Engineer: The target is an MqsA family antitoxin from a type II toxin-antitoxin system in Chloroflexota. Its site consists mostly of strands, with a few loop residues, and the binder is an antibody Fv.

Target sequence: MICIICRQTDLIDGFTSIPLERDEFRLLIRNIPAQVCPNCGEAIVDEVAAIRLLDKAESIFEQGVMEGTHEY

Starting design: VH: EVHLLESGGNLVQPGGSLRLSCAASGFTLSNSAISWVRQAPGKGLEWVSGVSGYGGSTDYADAVKGRFTITRDNSKNTLYLQMNSLRAEDTAIYYCAKNRVGGGYEEFGSWGQGTLVTVSS VL: DIQMTQSPSSLSASVGDRVTITCQASQDISDYLAWYQQKPGKAPELRIYDASKLHTGVPSRFSGSGSGTDFTFTISSLQPEDIATYYCQQYFKFKLTFGPGTKVDIK

In silico complex, binder last:
Amino acid sequence: MICIICRQTDLIDGFTSIPLERDEFRLLIRNIPAQVCPNCGEAIVDEVAAIRLLDKAESIFEQGVMEGTHEY
Amino acid sequence: EVHLLESGGNLVQPGGSLRLSCAASGFTLSNSAISWVRQAPGKGLEWVSGVSGYGGSTDYADAVKGRFTITRDNSKNTLYLQMNSLRAEDTAIYYCAKNRVGGGYEEFGSWGQGTLVTVSS
Amino acid sequence: DIQMTQSPSSLSASVGDRVTITCQASQDISDYLAWYQQKPGKAPELRIYDASKLHTGVPSRFSGSGSGTDFTFTISSLQPEDIATYYCQQYFKFKLTFGPGTKVDIK
């Protein structure tokens, strides 16, 4: 699939990171499977990865962790 | 191709104000974490301020909090740094830098050429 | 905040030499470490991310290793165009911080 942002190249399998912020919580989740543009760095996360990401985030919030970087 | 072009650096007196611009192209500014990183003459790199991707939260180094304001104009694909109450220690080359991938503050994949700010009497 | 240190502060080596630079973090940062090259008068450029991964287009003579608090950047065979100052940077925690730099010259 060609990158819809830069239209220069096809997306490739890779990883991205997403900041998740809620109230006083500030988390960064790393190594999320994604289709990544090697030219501009835009990333697309599918529904399965998105669901797992949200479950991971809720688990961290329930532990009371206020900020940090976590693995997918 | 990702490009970042800083402008607005100048000579200014202590207590003065200056606004820096970073014109961005080749990526979606609102989806990326973008930061200002400065380098005093002959010194190392110091993160100054940033805007996170997606949510657009702004963050500041303690040394500039309350004096500097970062803003992002998505319609112009431009990042700004308003610098007030400037001090001699703010003298530096100011770089605009984009994270490599994603929306978090991480490694900087692309940098502009920098713009020089000199604060001197 | 996480403090970063580097050793040595400067070095001189001959073309073809193996060059090693180290970086230490004040706390465990896992593998959330990048290395930048800054040639005289130029902006920094990313070389290594996630402690050991080569950024796109970077020559294979560059490598990185380490995890936790101790990290190493290696140039396997120093070339004239590698004259630069090298910086490490952590991104484990907000308020990104850089090491003080290591200046590499050719003697």

Analyst: All effects on binding described here, like the structures behind them, are computed predictions and not laboratory measurements. Binder residues are marked heavy or light and numbered sequentially along each chain.

Engineer: What happens with heavy S52L and G56A, in CDR-H2?

Analyst: The pair is predicted to boost binding and becomes the parent sequence, on which further mutations build. Heavy Ser52 only grazes target Glu21, whereas leucine rests against target Pro19 and Arg26. Heavy position 56 has no lasting contact either way, and light Phe94 picks up target Leu28 and Glu67. Added nonpolar contact plausibly helps, though neither mutation is tested alone.

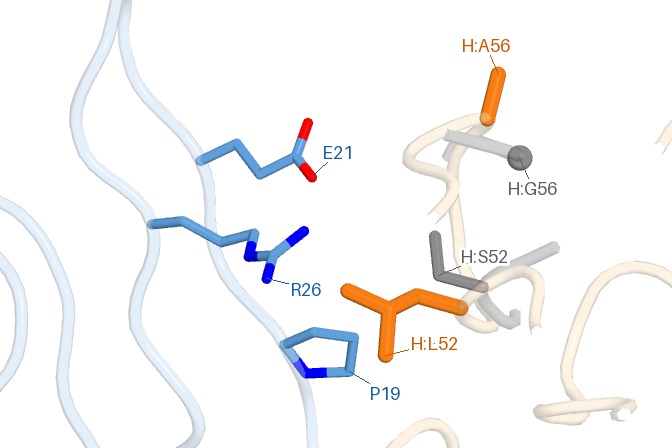
Heavy S52L and G56A with target Pro19, Glu21 and Arg26, showing old side chains in gray, new ones in orange and target residues in blue. In every panel, a dashed line is a polar contact in that particular model; some don't hold up in repeat predictions, and the text doesn't count them.

Engineer: And heavy T28I, S57D and V101S, one in each heavy CDR?

Analyst: They are predicted to diminish binding. Heavy Ile28 trades hydrogen bonds to target Glu42 for packing against Ile5. Heavy Ser57 hydrogen-bonds to target Glu21 and Arg26; aspartate pairs with the arginine but puts negative charge beside the glutamate. Heavy Ser101 bonds to target Gly41, giving up valine's contacts with Thr16 and Val36. Any of these could contribute.

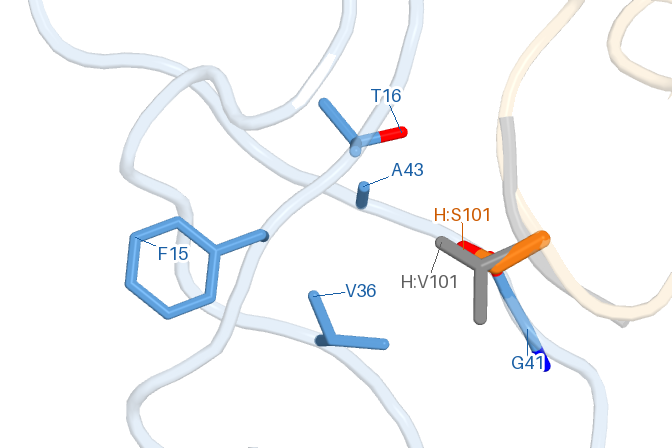
Heavy V101S with target Thr16, Val36 and Gly41.

Engineer: What about heavy T28N in CDR-H1 with R100Y in CDR-H3?

Analyst: This trial is predicted to diminish binding. Heavy Asn28 bonds to the backbone of target Cys40 instead of to Glu42, and heavy Tyr100 loses arginine's faint contact with target Gly41. The binder also shifts, removing heavy Val101's packing and the backbone bond from heavy Gly103 to target Ser17, which may account for the decline.

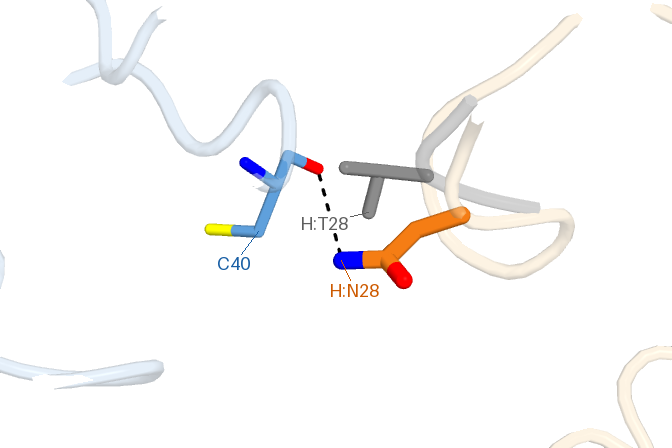
Heavy T28N with target Cys40, the old binder superimposed on the new pose.

Engineer: How do light D31N in CDR-L1 and F92D and K93F in CDR-L3 fare?

Analyst: Together they are predicted to boost binding, and all three join the parent sequence. Light Phe92 only skims target Arg30 and Thr69, while aspartate hydrogen-bonds to Thr69 through its own backbone. Light positions 31 and 93 hold no contact before or after, but light Phe94 gains target Leu27 and Gly68. The loop may simply sit better against these strands.

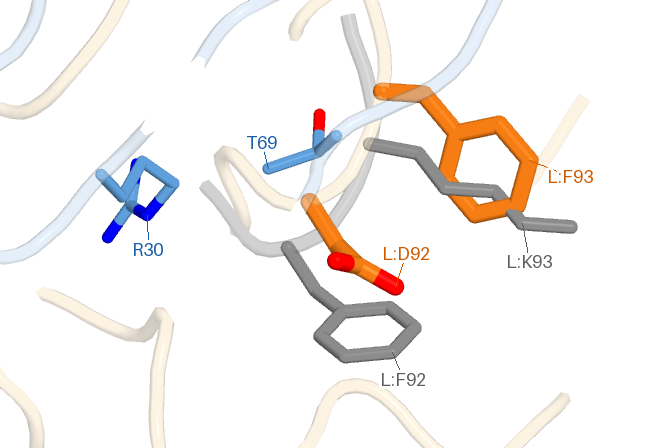
Light F92D and K93F with target Arg30 and Thr69.

Engineer: What of heavy I34M in CDR-H1 and E107G in CDR-H3?

Analyst: These mutations are predicted to boost binding and are carried forward. Neither position steadily touches the target, before or after. Heavy Val101 and Gly102 gain packing and a backbone bond, respectively, with target Gly41, while some contacts with target Thr16, Glu42 and Gly68 lapse. An indirect effect on loop shape is possible, but the contacts leave the cause open.

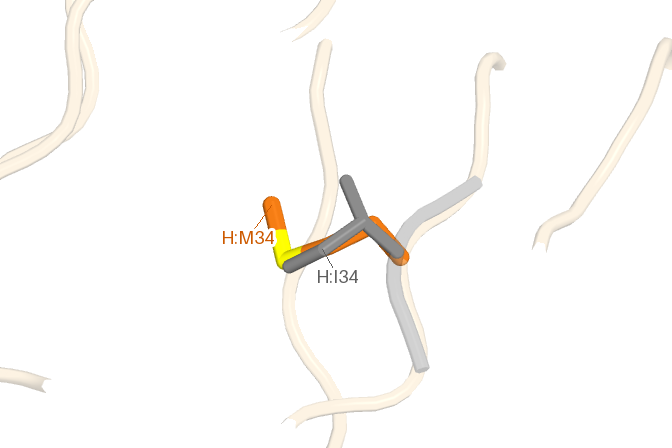
Heavy I34M, with no target residue near enough to draw.

Engineer: Suppose CDR-H3 takes heavy V101Q and E106Y.

Analyst: That is predicted to diminish binding greatly. Heavy Gln101 keeps valine's contacts with target Val36 and Gly41 and adds a bond to the Phe15 backbone. Heavy Glu106, however, supplies a hydrogen bond to target Ser17 and a salt bridge to Arg30, where tyrosine merely brushes Arg30 and Asn31. Losing the carboxylate looks the likelier cost.

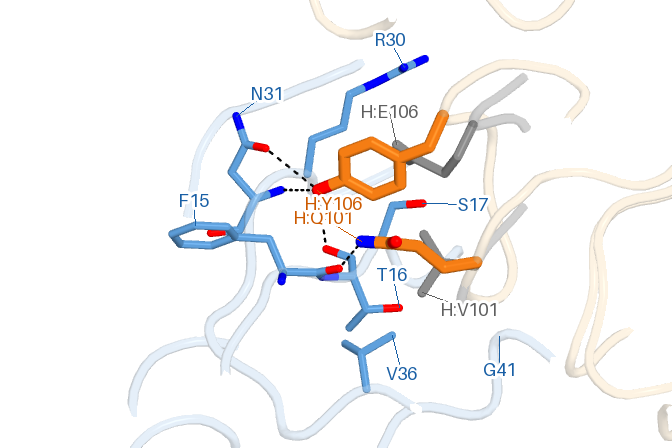
Heavy V101Q and E106Y with target Phe15, Ser17, Arg30, Val36 and Gly41.

Engineer: And heavy T28I and N31S in CDR-H1, plus Y105K in CDR-H3?

Analyst: The set is predicted to diminish binding sharply. Heavy Ile28 engages target Ile5 and Glu42 more than threonine does, and heavy Ser31 preserves the hydrogen bond to Glu42. Heavy position 105 stays marginal. Lysine near target Arg30 could be electrostatically unfavorable, but the contacts do not explain so large a drop.

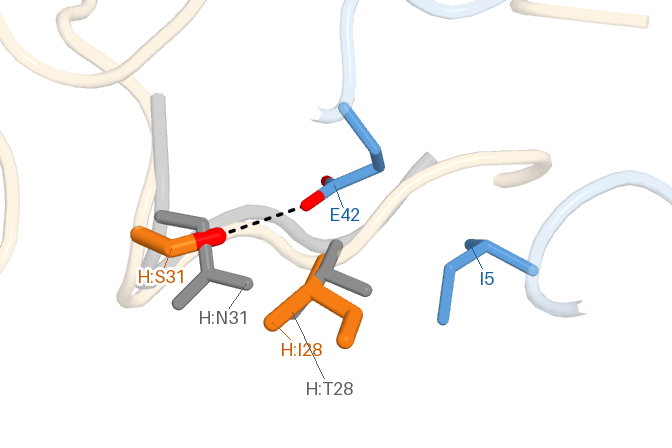
Heavy T28I and N31S with target Ile5 and Glu42.

Engineer: What follows from heavy Y54F in CDR-H2 and G102R in CDR-H3?

Analyst: They are predicted to diminish binding by a wide margin. The ring at heavy position 54 moves from target Ile18 to Pro19. Heavy Arg102 lies along target Gly41, Glu42 and Ala43, but glycine's backbone-to-backbone bond is gone, and heavy Val2 and Lys98 release target Cys40. The long side chain may displace its neighbors.

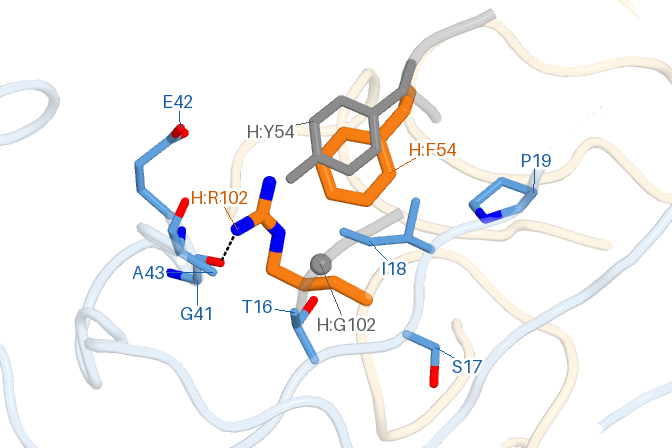
Heavy G102R and Y54F with target Ile18, Pro19, Gly41, Glu42 and Ala43.

Engineer: How about heavy Y54T with light F94L, in CDR-L3?

Analyst: This combination is predicted to diminish binding. Heavy Thr54 loses tyrosine's packing against target Ile18 and hardly reaches Pro19. Light Phe94 covers target Arg26, Leu27, Leu28 and Glu67, whereas leucine retains only Arg26. Both replace a broad aromatic ring with something smaller, probably burying less surface.

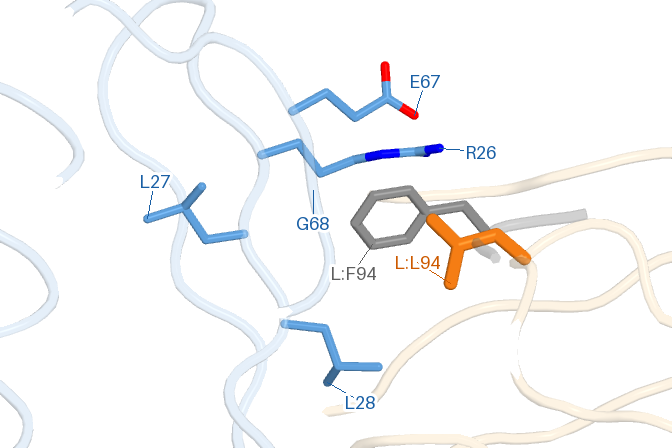
Light F94L with target Arg26, Leu27, Leu28 and Glu67.

Engineer: Take heavy R100F and E106H, with light Y91S in CDR-L3.

Analyst: These are predicted to diminish binding substantially. Heavy Phe100 stays peripheral, like the arginine. Heavy His106 hydrogen-bonds to target Ser17 and Arg30 but lacks the salt bridge, and light Ser91 loses tyrosine's backbone hydrogen bond to Arg30. Heavy Gly102's bond to target Gly41 also goes. Hydrogen bonding alone may not replace a negative charge at heavy position 106.

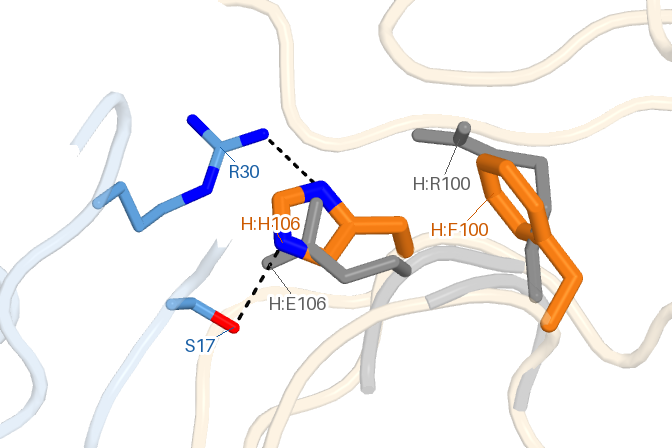
Heavy E106H and R100F with target Ser17 and Arg30.

Engineer: What do heavy R100K and G102Y do alongside light D92E?

Analyst: The three are predicted to diminish binding severely. Heavy Lys100 loses only a faint contact, and light Glu92 keeps the bond to target Thr69. Heavy Tyr102 leans on target Gly41 in place of the backbone bond, while heavy Val2 and Val101 lose their packing. Crowding by the ring is a reasonable inference.

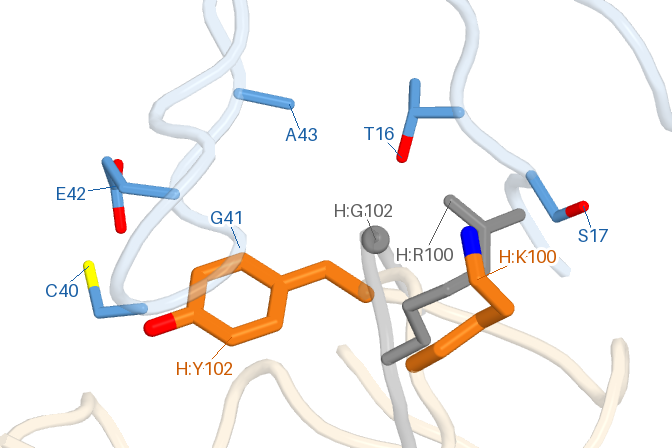
Heavy G102Y and R100K with target Cys40, Gly41 and Glu42.

Engineer: And heavy Y54G with S57D, both in CDR-H2?

Analyst: That pairing is predicted to diminish binding. Glycine has no side chain to cover target Ile18. Heavy Asp57 again forms a salt bridge with target Arg26 while approaching the like-charged Glu21, so neutral serine may better suit this mixed pair. Heavy Glu106 also loses its salt bridge to target Arg30.

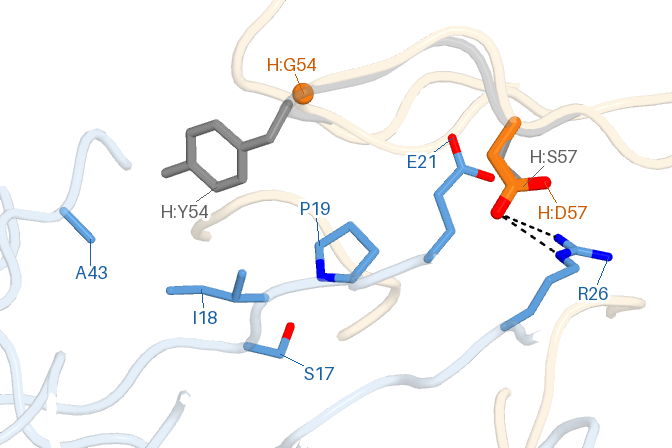
Heavy S57D and Y54G with target Ile18, Glu21 and Arg26.

Engineer: Where do heavy L52I and G102N lead?

Analyst: They are predicted to greatly diminish binding. Heavy Ile52 touches target Pro19 as leucine does. Heavy Asn102 keeps the backbone bond to target Gly41 and adds bonds to Thr16 and Glu42. Yet the backbone pairing with target Ser17 moves from heavy Gly103 to Gly104, and heavy Glu106's salt bridge breaks. The extra bonds seem to come at the expense of the loop's fit.

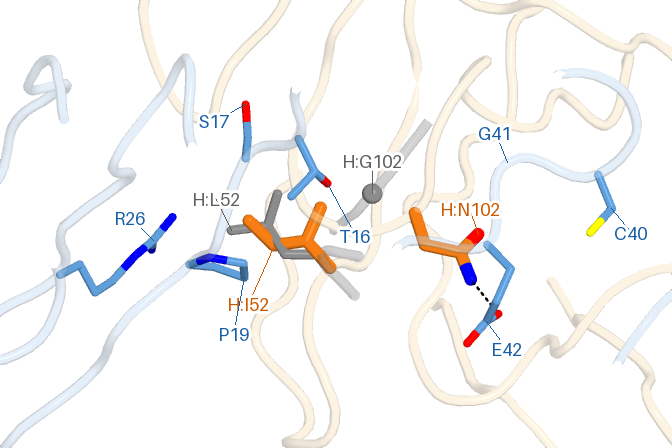
Heavy G102N and L52I with target Thr16, Ser17, Pro19, Gly41 and Glu42.

Engineer: What about heavy Y105R and E106L with light Y91V?

Analyst: This trial is predicted to diminish binding steeply. No reliable arrangement of the complex emerges, so the new contacts are unknown. In the parent sequence all three positions lie by target Arg30. Removing its acidic partner and adding a positive charge nearby could disfavor docking.

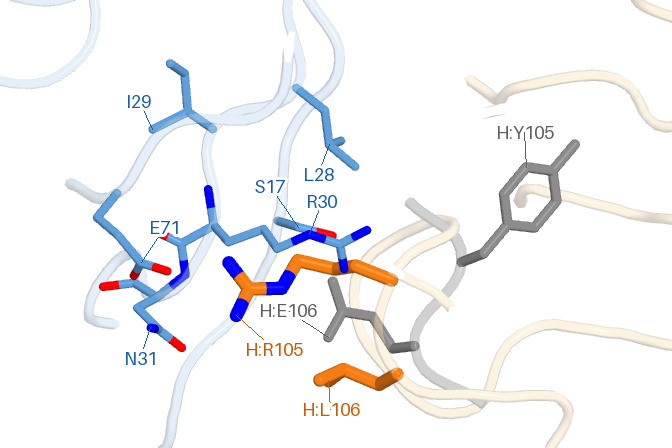
Heavy E106L and Y105R, superimposed on the parent sequence's pose, with target Ser17, Leu28 and Arg30.

Engineer: And heavy G102D with light Y91F?

Analyst: Together they are predicted to diminish binding markedly. Heavy Asp102 retains the bond to target Gly41 and adds others to Thr16 and Ala43, but sits near the negative Glu42. Heavy Gly103 loses its pairing with target Ser17, and light Phe91 grazes target Arg30 without the earlier hydrogen bond. Repulsion may compound the difficulty of fitting any side chain at heavy position 102.

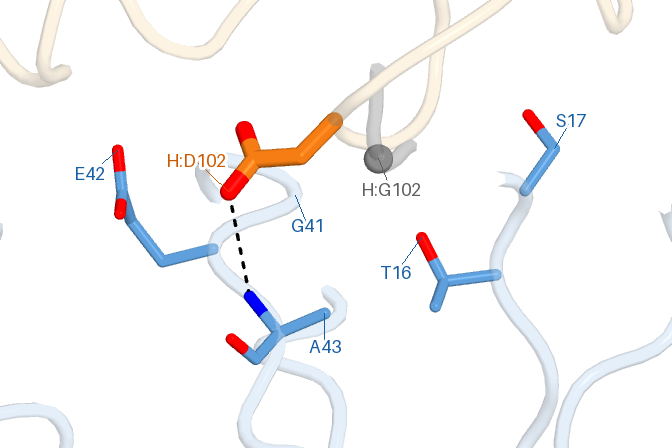
Heavy G102D with target Thr16, Ser17, Gly41, Glu42 and Ala43.

Engineer: How do heavy S57Y and D59N in CDR-H2 fare with K98Y in CDR-H3?

Analyst: They are predicted to diminish binding drastically, and the binder's placement is too uncertain to read new contacts. In the parent sequence, heavy Ser57 bonds to target Glu21 and Arg26, heavy Asp59 forms a salt bridge with that arginine, and heavy Lys98 bonds to the target Cys40 backbone. Removing two charges and adding two rings probably disrupts these polar links.

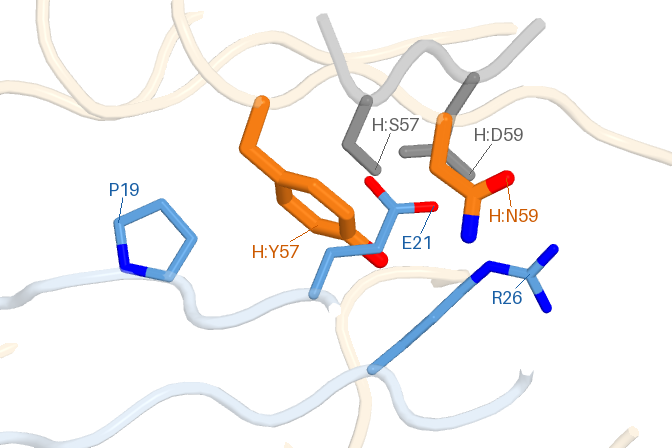
Heavy S57Y and D59N with target Pro19, Glu21 and Arg26.

Engineer: Which design comes out best overall?

Analyst: The one carrying heavy I34M, S52L, G56A and E107G with light D31N, F92D and K93F. These mutations are predicted to boost binding greatly over the start, and the interface is modelled with confidence.

Final design: VH: EVHLLESGGNLVQPGGSLRLSCAASGFTLSNSAMSWVRQAPGKGLEWVSGVLGYGASTDYADAVKGRFTITRDNSKNTLYLQMNSLRAEDTAIYYCAKNRVGGGYEGFGSWGQGTLVTVSS VL: DIQMTQSPSSLSASVGDRVTITCQASQDISNYLAWYQQKPGKAPELRIYDASKLHTGVPSRFSGSGSGTDFTFTISSLQPEDIATYYCQQYDFFKLTFGPGTKVDIK

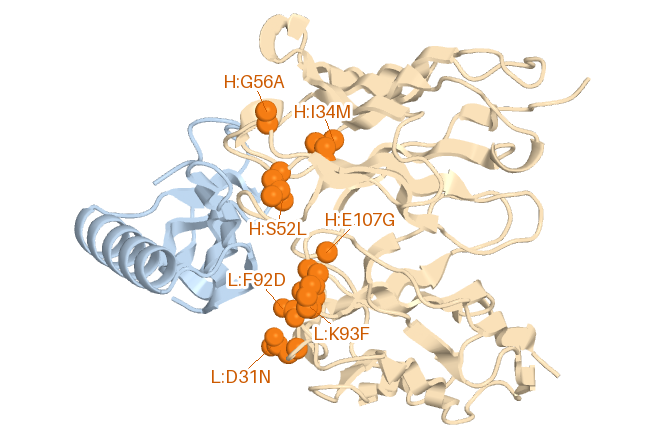
The whole final complex, with the target pale blue, the binder pale orange and side chains that differ from the start as orange spheres.

Engineer: What does this target want from a binder?

Analyst: The mutations come in groups, so individual preferences are inferred. The predictions favor glycines at heavy positions 102 to 104, whose backbones bond to target Gly41 and Ser17, beside heavy Val101 against target Val36. They favor acidic partners for the target's arginines: heavy Glu106 for Arg30 and heavy Asp59 for Arg26. Small, neutral heavy Ser57 spans target Glu21 and Arg26, while polar heavy Asn31 and Lys98 reach target Glu42 and Cys40.

For packing, they favor heavy Leu52 on target Pro19, heavy Tyr54 on target Ile18, and aromatic light Phe94 across target Arg26 to Leu28. Light Tyr32, Tyr91 and Asp92 complete the patch around target Arg30 and Thr69. The predictions argue against adding a side chain at heavy position 102, removing the charge at heavy 106, placing an acid at heavy 57, or shrinking the rings at heavy 54 and light 94.